Designing a nanobody against a HicB family antitoxin

An acidic protein surface is awkward to bind: its carboxylates are well solvated, and a binder that covers them must replace the water with suitable partners. The site considered here, on a type II toxin-antitoxin HicB family antitoxin from Leptolyngbyaceae, mixed such groups with hydrophobic side chains across strand, loop and helix. All structures and binding effects below were computed, not measured, and may be mistaken.

Target sequence: MTDTNYLPTSIRLAHRGYEASAVVDPTDGYLQGMVEGLEQDLLSFDGDDIAELAANFKTAVDEYLEDCAERGVEAEKPKISAPA

Starting nanobody: QVQLQESGGGLVQAGGSLRLSCAASGSIDSLYAIGWYRQAPGKQRELVAHSYSDGSLNYADSVKGRFTISRDNAKNTVYLQMNSLKPEDTAVYYCNAVERITRFRLKSYWGQGTQVTVSS

Modelled complex:
Amino acid sequence: MTDTNYLPTSIRLAHRGYEASAVVDPTDGYLQGMVEGLEQDLLSFDGDDIAELAANFKTAVDEYLEDCAERGVEAEKPKISAPA
Amino acid sequence: QVQLQESGGGLVQAGGSLRLSCAASGSIDSLYAIGWYRQAPGKQRELVAHSYSDGSLNYADSVKGRFTISRDNAKNTVYLQMNSLKPEDTAVYYCNAVERITRFRLKSYWGQGTQVTVSS
């Protein structure tokens, strides 16, 4: 069914004010994503399937926010507005 | 914490060349990536070139064949050789360093930028 004309897949994730998209490697189906709108504190994540990708995205955001809170620094906010 | 200082920008005629330098305050051979972005007035900042720790390089399509990124790890310095410059290359060029913090987290550092202006 699928062919390369449908890349990139529109996998959109959101968690605690951060959004991300992911792409599929057409050779092995591996998923890779990055949180959008950040320039200094970059969050990347991956997975073998959507469930793993989503779990890793959530963990990446959670660990980042916990680290910022523990260090007493303000977490970087995305430069891109959430969809209206 | 990585501090970055760009130099080598200026005014140059179309078809000319410039070499940008970026001196880092620490070792660059352990960084995930180091390279260059640029931002023209009213436009979003865009990647120009990255040099990765595994030796691979990534160039924006618009600069392939004209720009060459290189590094000198002993001097903690990365260079951008810009040849065959066009007016559309006019922008502030920013050095960018990317440090891996954890498996999910990278930290990006930016220089202050250096102006490159290409006149016709």

Residues are numbered sequentially along each chain, not by an antibody scheme. Each mutant was compared with the baseline, the best design up to that point. The first baseline was the starting nanobody, which could not be placed on the target with confidence.

1. R103P+S108R, in the nanobody's CDR3 loop, was predicted to bind worse. Proline restricts the backbone and removes an amide hydrogen, while the positive charge simply moved along the loop. Neither design had a reliable pose, so contacts could not explain the decline.

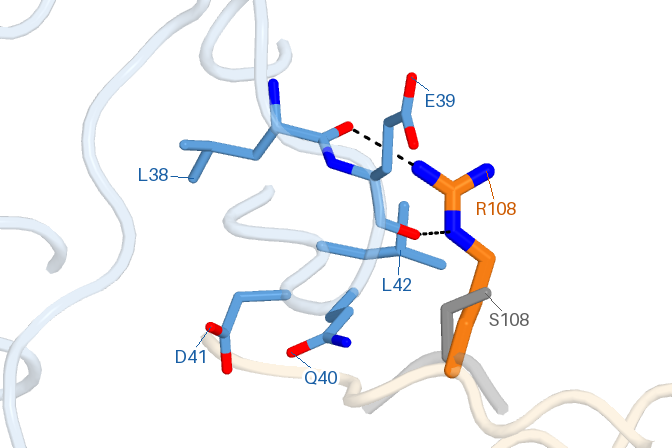
S108R near target residues L38 through L42, with old side chains gray, new ones orange and target residues blue. Here and below, any dashes link polar atoms that lie close in one sampled model; the description keeps to bonds found in a majority of the models.

2. With F104L+K107R, predicted binding was reduced. These CDR3 edits were fairly conservative, keeping one position hydrophobic and the other cationic. The nanobody's placement remained uncertain, and the cause of the loss with it.

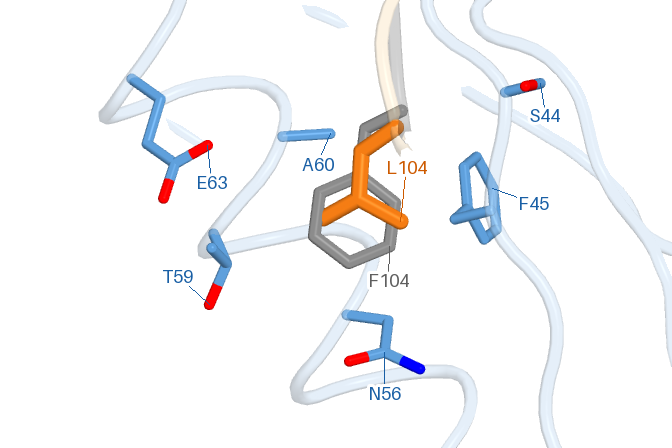
F104L beside target residues S44, F45, N56, T59, A60 and E63.

3. R103L+F104Y was computed to be unfavorable. It removed a charge from CDR3 and added a hydroxyl to the neighboring ring, but gave no dependable interface to interpret.

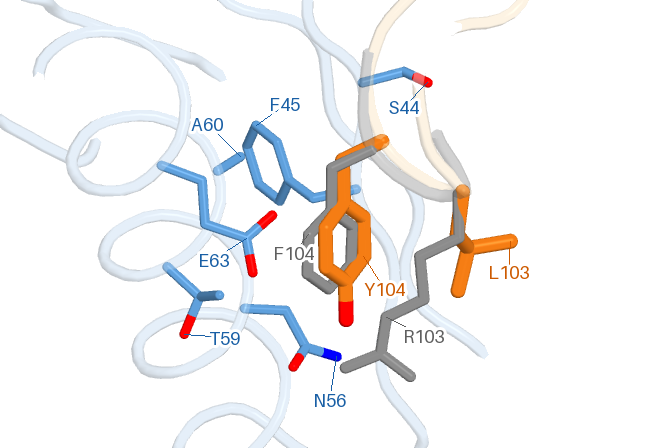
R103L+F104Y with target residues S44, F45, N56, T59, A60 and E63.

4. F104A+L106Y was predicted to diminish binding. In effect an aromatic ring moved two places along the loop. Again no trustworthy pose emerged, and the starting sequence remained the baseline.

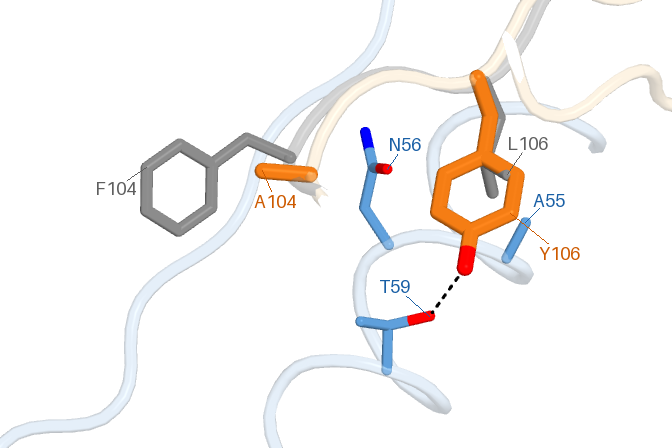
F104A+L106Y near target residues A55, N56 and T59, with the old binder laid onto the new pose.

5. I101R+R105H improved predicted binding greatly, and a defined pose appeared. The nanobody's R101 formed a salt bridge with target D67 and lay against R71, despite their like charges. H105 hydrogen-bonded to target D41 and packed against D41, L43 and Y64. Elsewhere in CDR3, the backbones of F104, L106 and S108 bonded to those of target S44, L42 and Q40, the alternating pattern of paired strands. Arginine plausibly supplied a charge partner that isoleucine could not, and histidine a compact, polar ring, though their contributions could not be separated. This became the baseline.

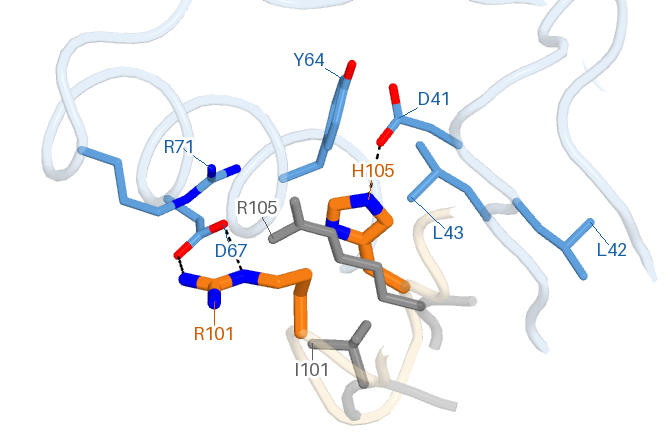
I101R+R105H among target residues D41, L42, L43, Y64, D67 and R71.

6. F104E+L106E was predicted to destabilize the complex severely. In the baseline, F104 had nestled against target S44, F45, N56, T59 and A60, and L106 against L42. The mutant had no reliable pose. Replacing hydrophobic side chains with carboxylates beside an acidic target probably cost packing and added repulsion.

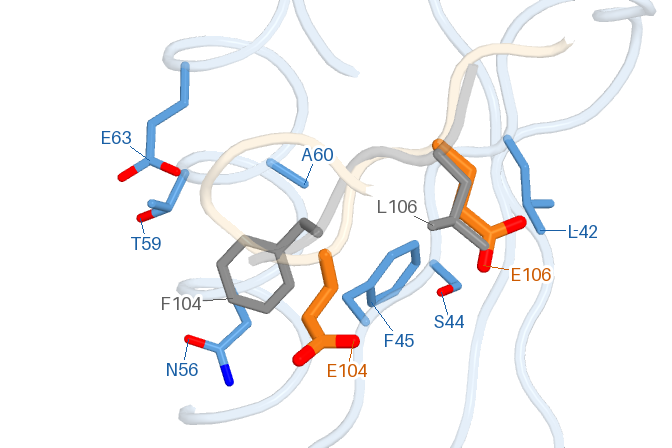
F104E+L106E laid onto the earlier design's pose, near target residues L42, S44, F45, A60 and E63.

7. V98L+S108T was predicted to boost binding. At the base of CDR3, V98 had made no consistent contact, whereas the longer L98 just reached target L42. T108 kept serine's backbone pairing and packing with target Q40, and added a hydrogen bond to the Q40 backbone and packing on L42. Better coverage of that leucine may have helped, as may threonine's preference for strands. Both edits were carried forward.

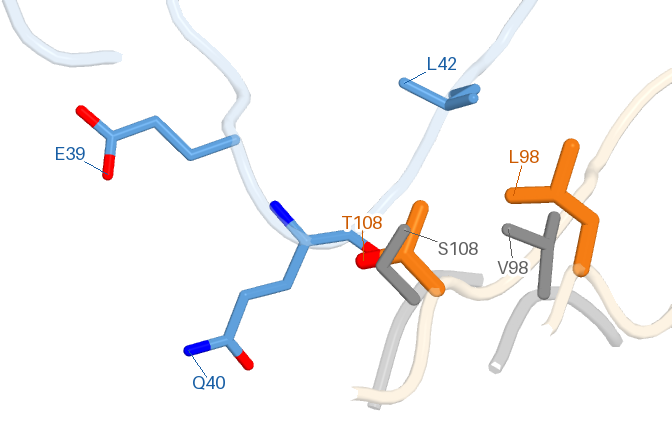
V98L+S108T beside target residues E39, Q40 and L42.

8. R103N+L106H was predicted to bind much worse, and the pose became uncertain. R103 had only grazed target N56 and E63, while L106 had paired with and packed against L42. Losing a positive charge near an acidic surface, or putting a polar ring against leucine, could each have contributed.

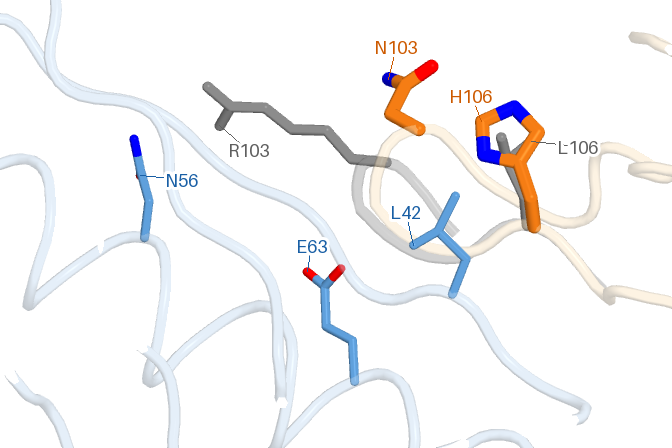
R103N+L106H with target residues L42, N56 and E63.

9. For R103N+F104G, predicted binding was sharply reduced, with no credible placement left. Glycine removed the ring that had bridged the target's strand and helix, and it makes a backbone more flexible. That was a likely cause, but R103N had also been present in mutant 8 and could not be cleared.

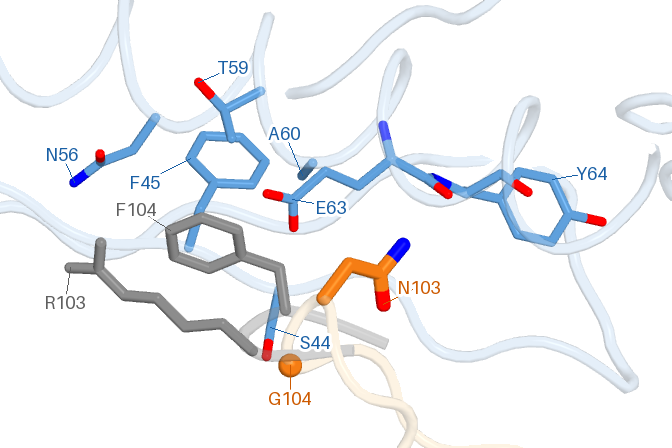
R103N+F104G laid onto the earlier design's pose, near target residues S44, F45, N56, T59, A60 and E63.

10. R101G+F104Y was computed to be highly unfavorable. The pose shifted, and G101, now without a salt bridge, only brushed target D67 and R71. Y104 retained the backbone bond to target S44 and packing on F45, T59 and A60; it hydrogen-bonded to N56 but no longer packed against N56 or S44. The new bond evidently did not make up for the other changes.

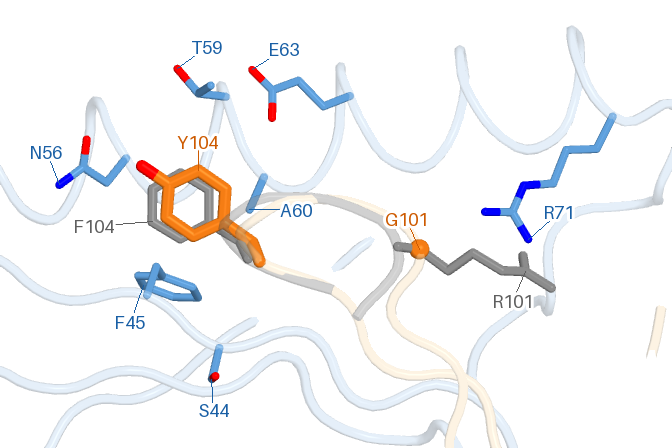
R101G+F104Y with target residues S44, F45, N56, T59, A60, E63 and R71.

11. F104L+L106M was predicted to diminish binding markedly. Both positions kept their backbone bonds, but L104 packed only on target T59 and A60, giving up S44, F45 and N56, and M106 lost the packing on L42. Hydrophobicity alone seemed insufficient: the side chains also needed the shape to reach their partners.

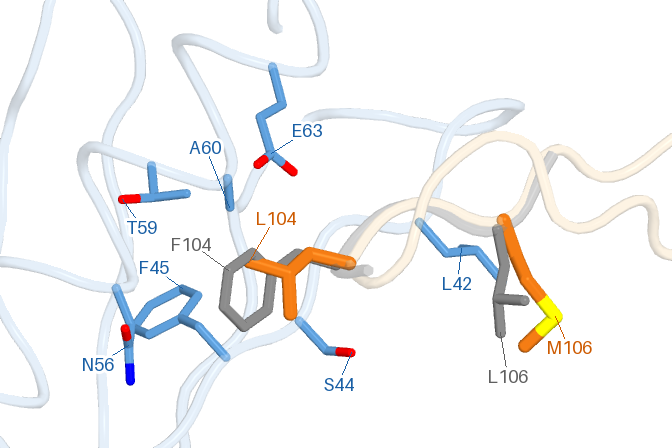
F104L+L106M beside target residues L42, S44, F45, N56, T59 and A60.

12. K107V+T108Q was predicted to stabilize the complex. V107 gave up lysine's salt bridge with target D41 and packed on Q40 instead. Q108 kept the backbone pairing with Q40 and the packing on Q40 and L42, while its additional hydrogen bond moved from the backbone of Q40 to that of E39. The nanobody's L106 stopped packing on L42. An exposed salt bridge often contributes little, so strand-favoring valine and the longer reach of glutamine may have outweighed the losses. This mutant became the baseline.

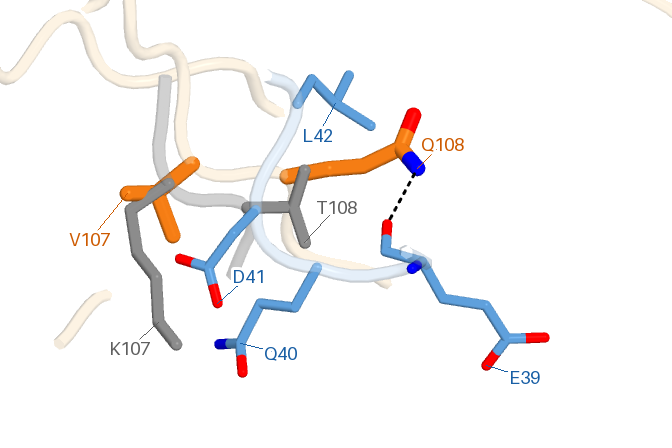
K107V+T108Q next to target residues E39, Q40, D41 and L42.

13. H105F+Y109L was predicted to bind far worse. F105 kept histidine's packing partners and added target D67, but could not hydrogen-bond to D41. L109 lost tyrosine's faint touch on target Q40. The nanobody's R101, T102 and F104 gained packing on target D67, E63 and S44 respectively, while V107 lost its packing on Q40 and Q108 on L42. Covering a carboxylate without giving it a donor was probably costly, although Y109L may have shared the blame.

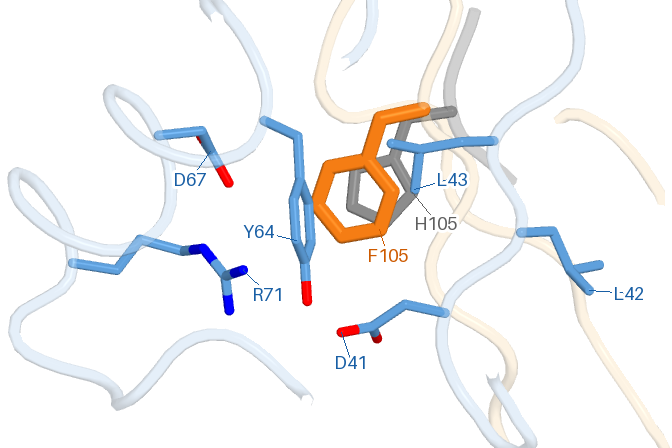
H105F among target residues D41, L42, L43, Y64, D67 and R71.

14. F104L+L106P was predicted to destabilize the complex greatly and left no dependable pose. Proline lacks the amide hydrogen used in strand pairing, so it likely disrupted the backbone link from position 106 to target L42. Leucine at 104 had already packed less extensively than phenylalanine in mutant 11.

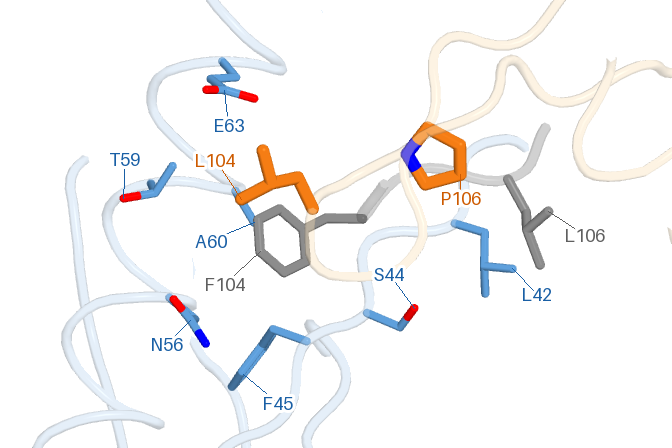
F104L+L106P near target residues L42, S44, F45, N56, T59 and A60.

15. With F104D+L106F, predicted binding was reduced. Both backbone bonds survived, but D104 packed only on target A60, losing F45, N56 and T59, and brought its negative charge close to E63. F106 gained no packing. The contacts suggested a reason for the decline, but not for its being milder than in mutant 11, which had a different baseline.

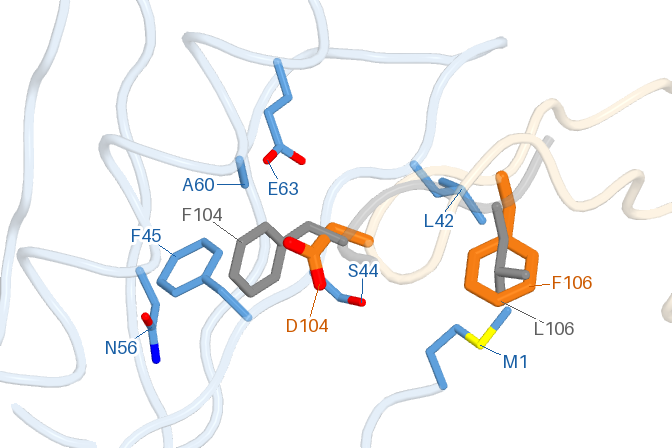
F104D+L106F with target residues L42, S44, F45, N56, A60 and E63.

16. R101D+Q108T was computed to be very unfavorable, and the nanobody could no longer be placed reliably. Q108's bond to the target E39 backbone went with the rest. Since threonine at 108 had supported a pose earlier, the likelier cause was the charge reversal at 101, which would set aspartate against target D67.

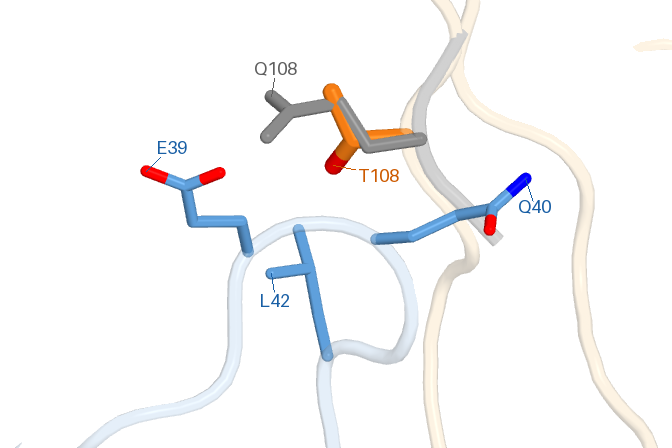
Q108T laid onto the earlier design's pose, beside target residues E39, Q40 and L42.

17. L106E+V107H was predicted to diminish binding. E106 kept the backbone bond to target L42, and H107 kept the packing on Q40 while adding a hydrogen bond to D41. Farther away, the nanobody's T102 gained packing on target E63, but R101 lost its salt bridge with D67. That loss, together with the added negative charge, may have outweighed the gains.

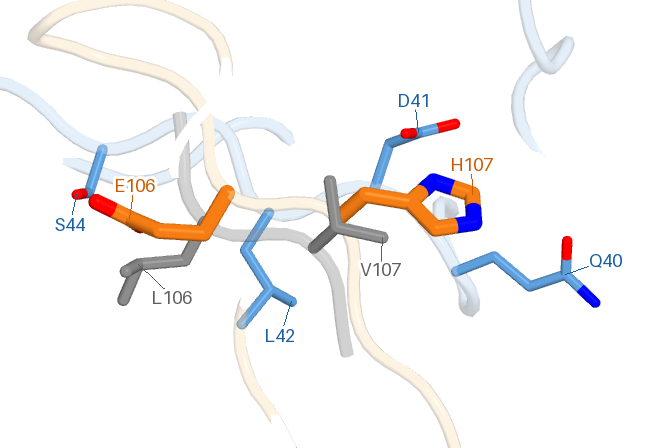
L106E+V107H beside target residues Q40, D41, L42 and S44.

The best design overall was mutant 12, which differed from the start by V98L+I101R+R105H+K107V+S108Q. It was predicted to bind far better than the starting nanobody, through a confidently modelled interface.

Final nanobody: QVQLQESGGGLVQAGGSLRLSCAASGSIDSLYAIGWYRQAPGKQRELVAHSYSDGSLNYADSVKGRFTISRDNAKNTVYLQMNSLKPEDTAVYYCNALERRTRFHLVQYWGQGTQVTVSS

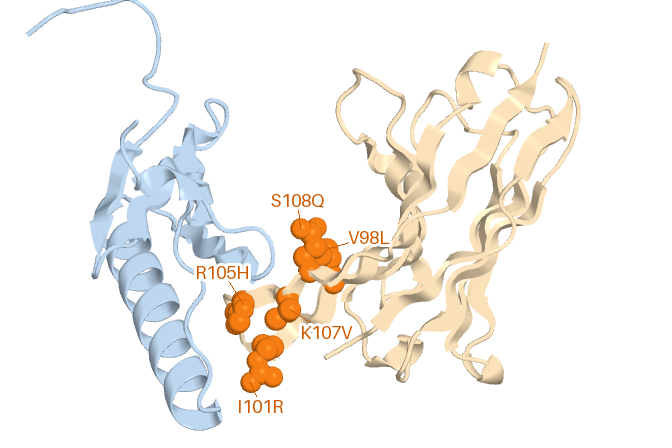
The whole final complex, with the target pale blue, the nanobody pale orange and side chains that differ from the start as orange spheres.

For this target, the predictions favored a CDR3 that lay alongside the strand, with the backbones of nanobody positions 104, 106 and 108 paired to target S44, L42 and Q40. They favored arginine at 101 to meet target D67, phenylalanine at 104 to fill the space among F45, N56, T59 and A60, and histidine at 105 to hydrogen-bond with D41 while packing on L43 and Y64. Leucine remained the choice at 106, with valine at 107 against target Q40 and glutamine at 108 reaching the E39 backbone. Leucine at 98 made only marginal contact.

The predictions argued against acidic residues at 101, 104 or 106, proline within the pairing segment, smaller side chains at 101 or 104, and a ring without a hydrogen-bond donor at 105. Because edits always came in pairs, each of these single-position preferences remained an inference.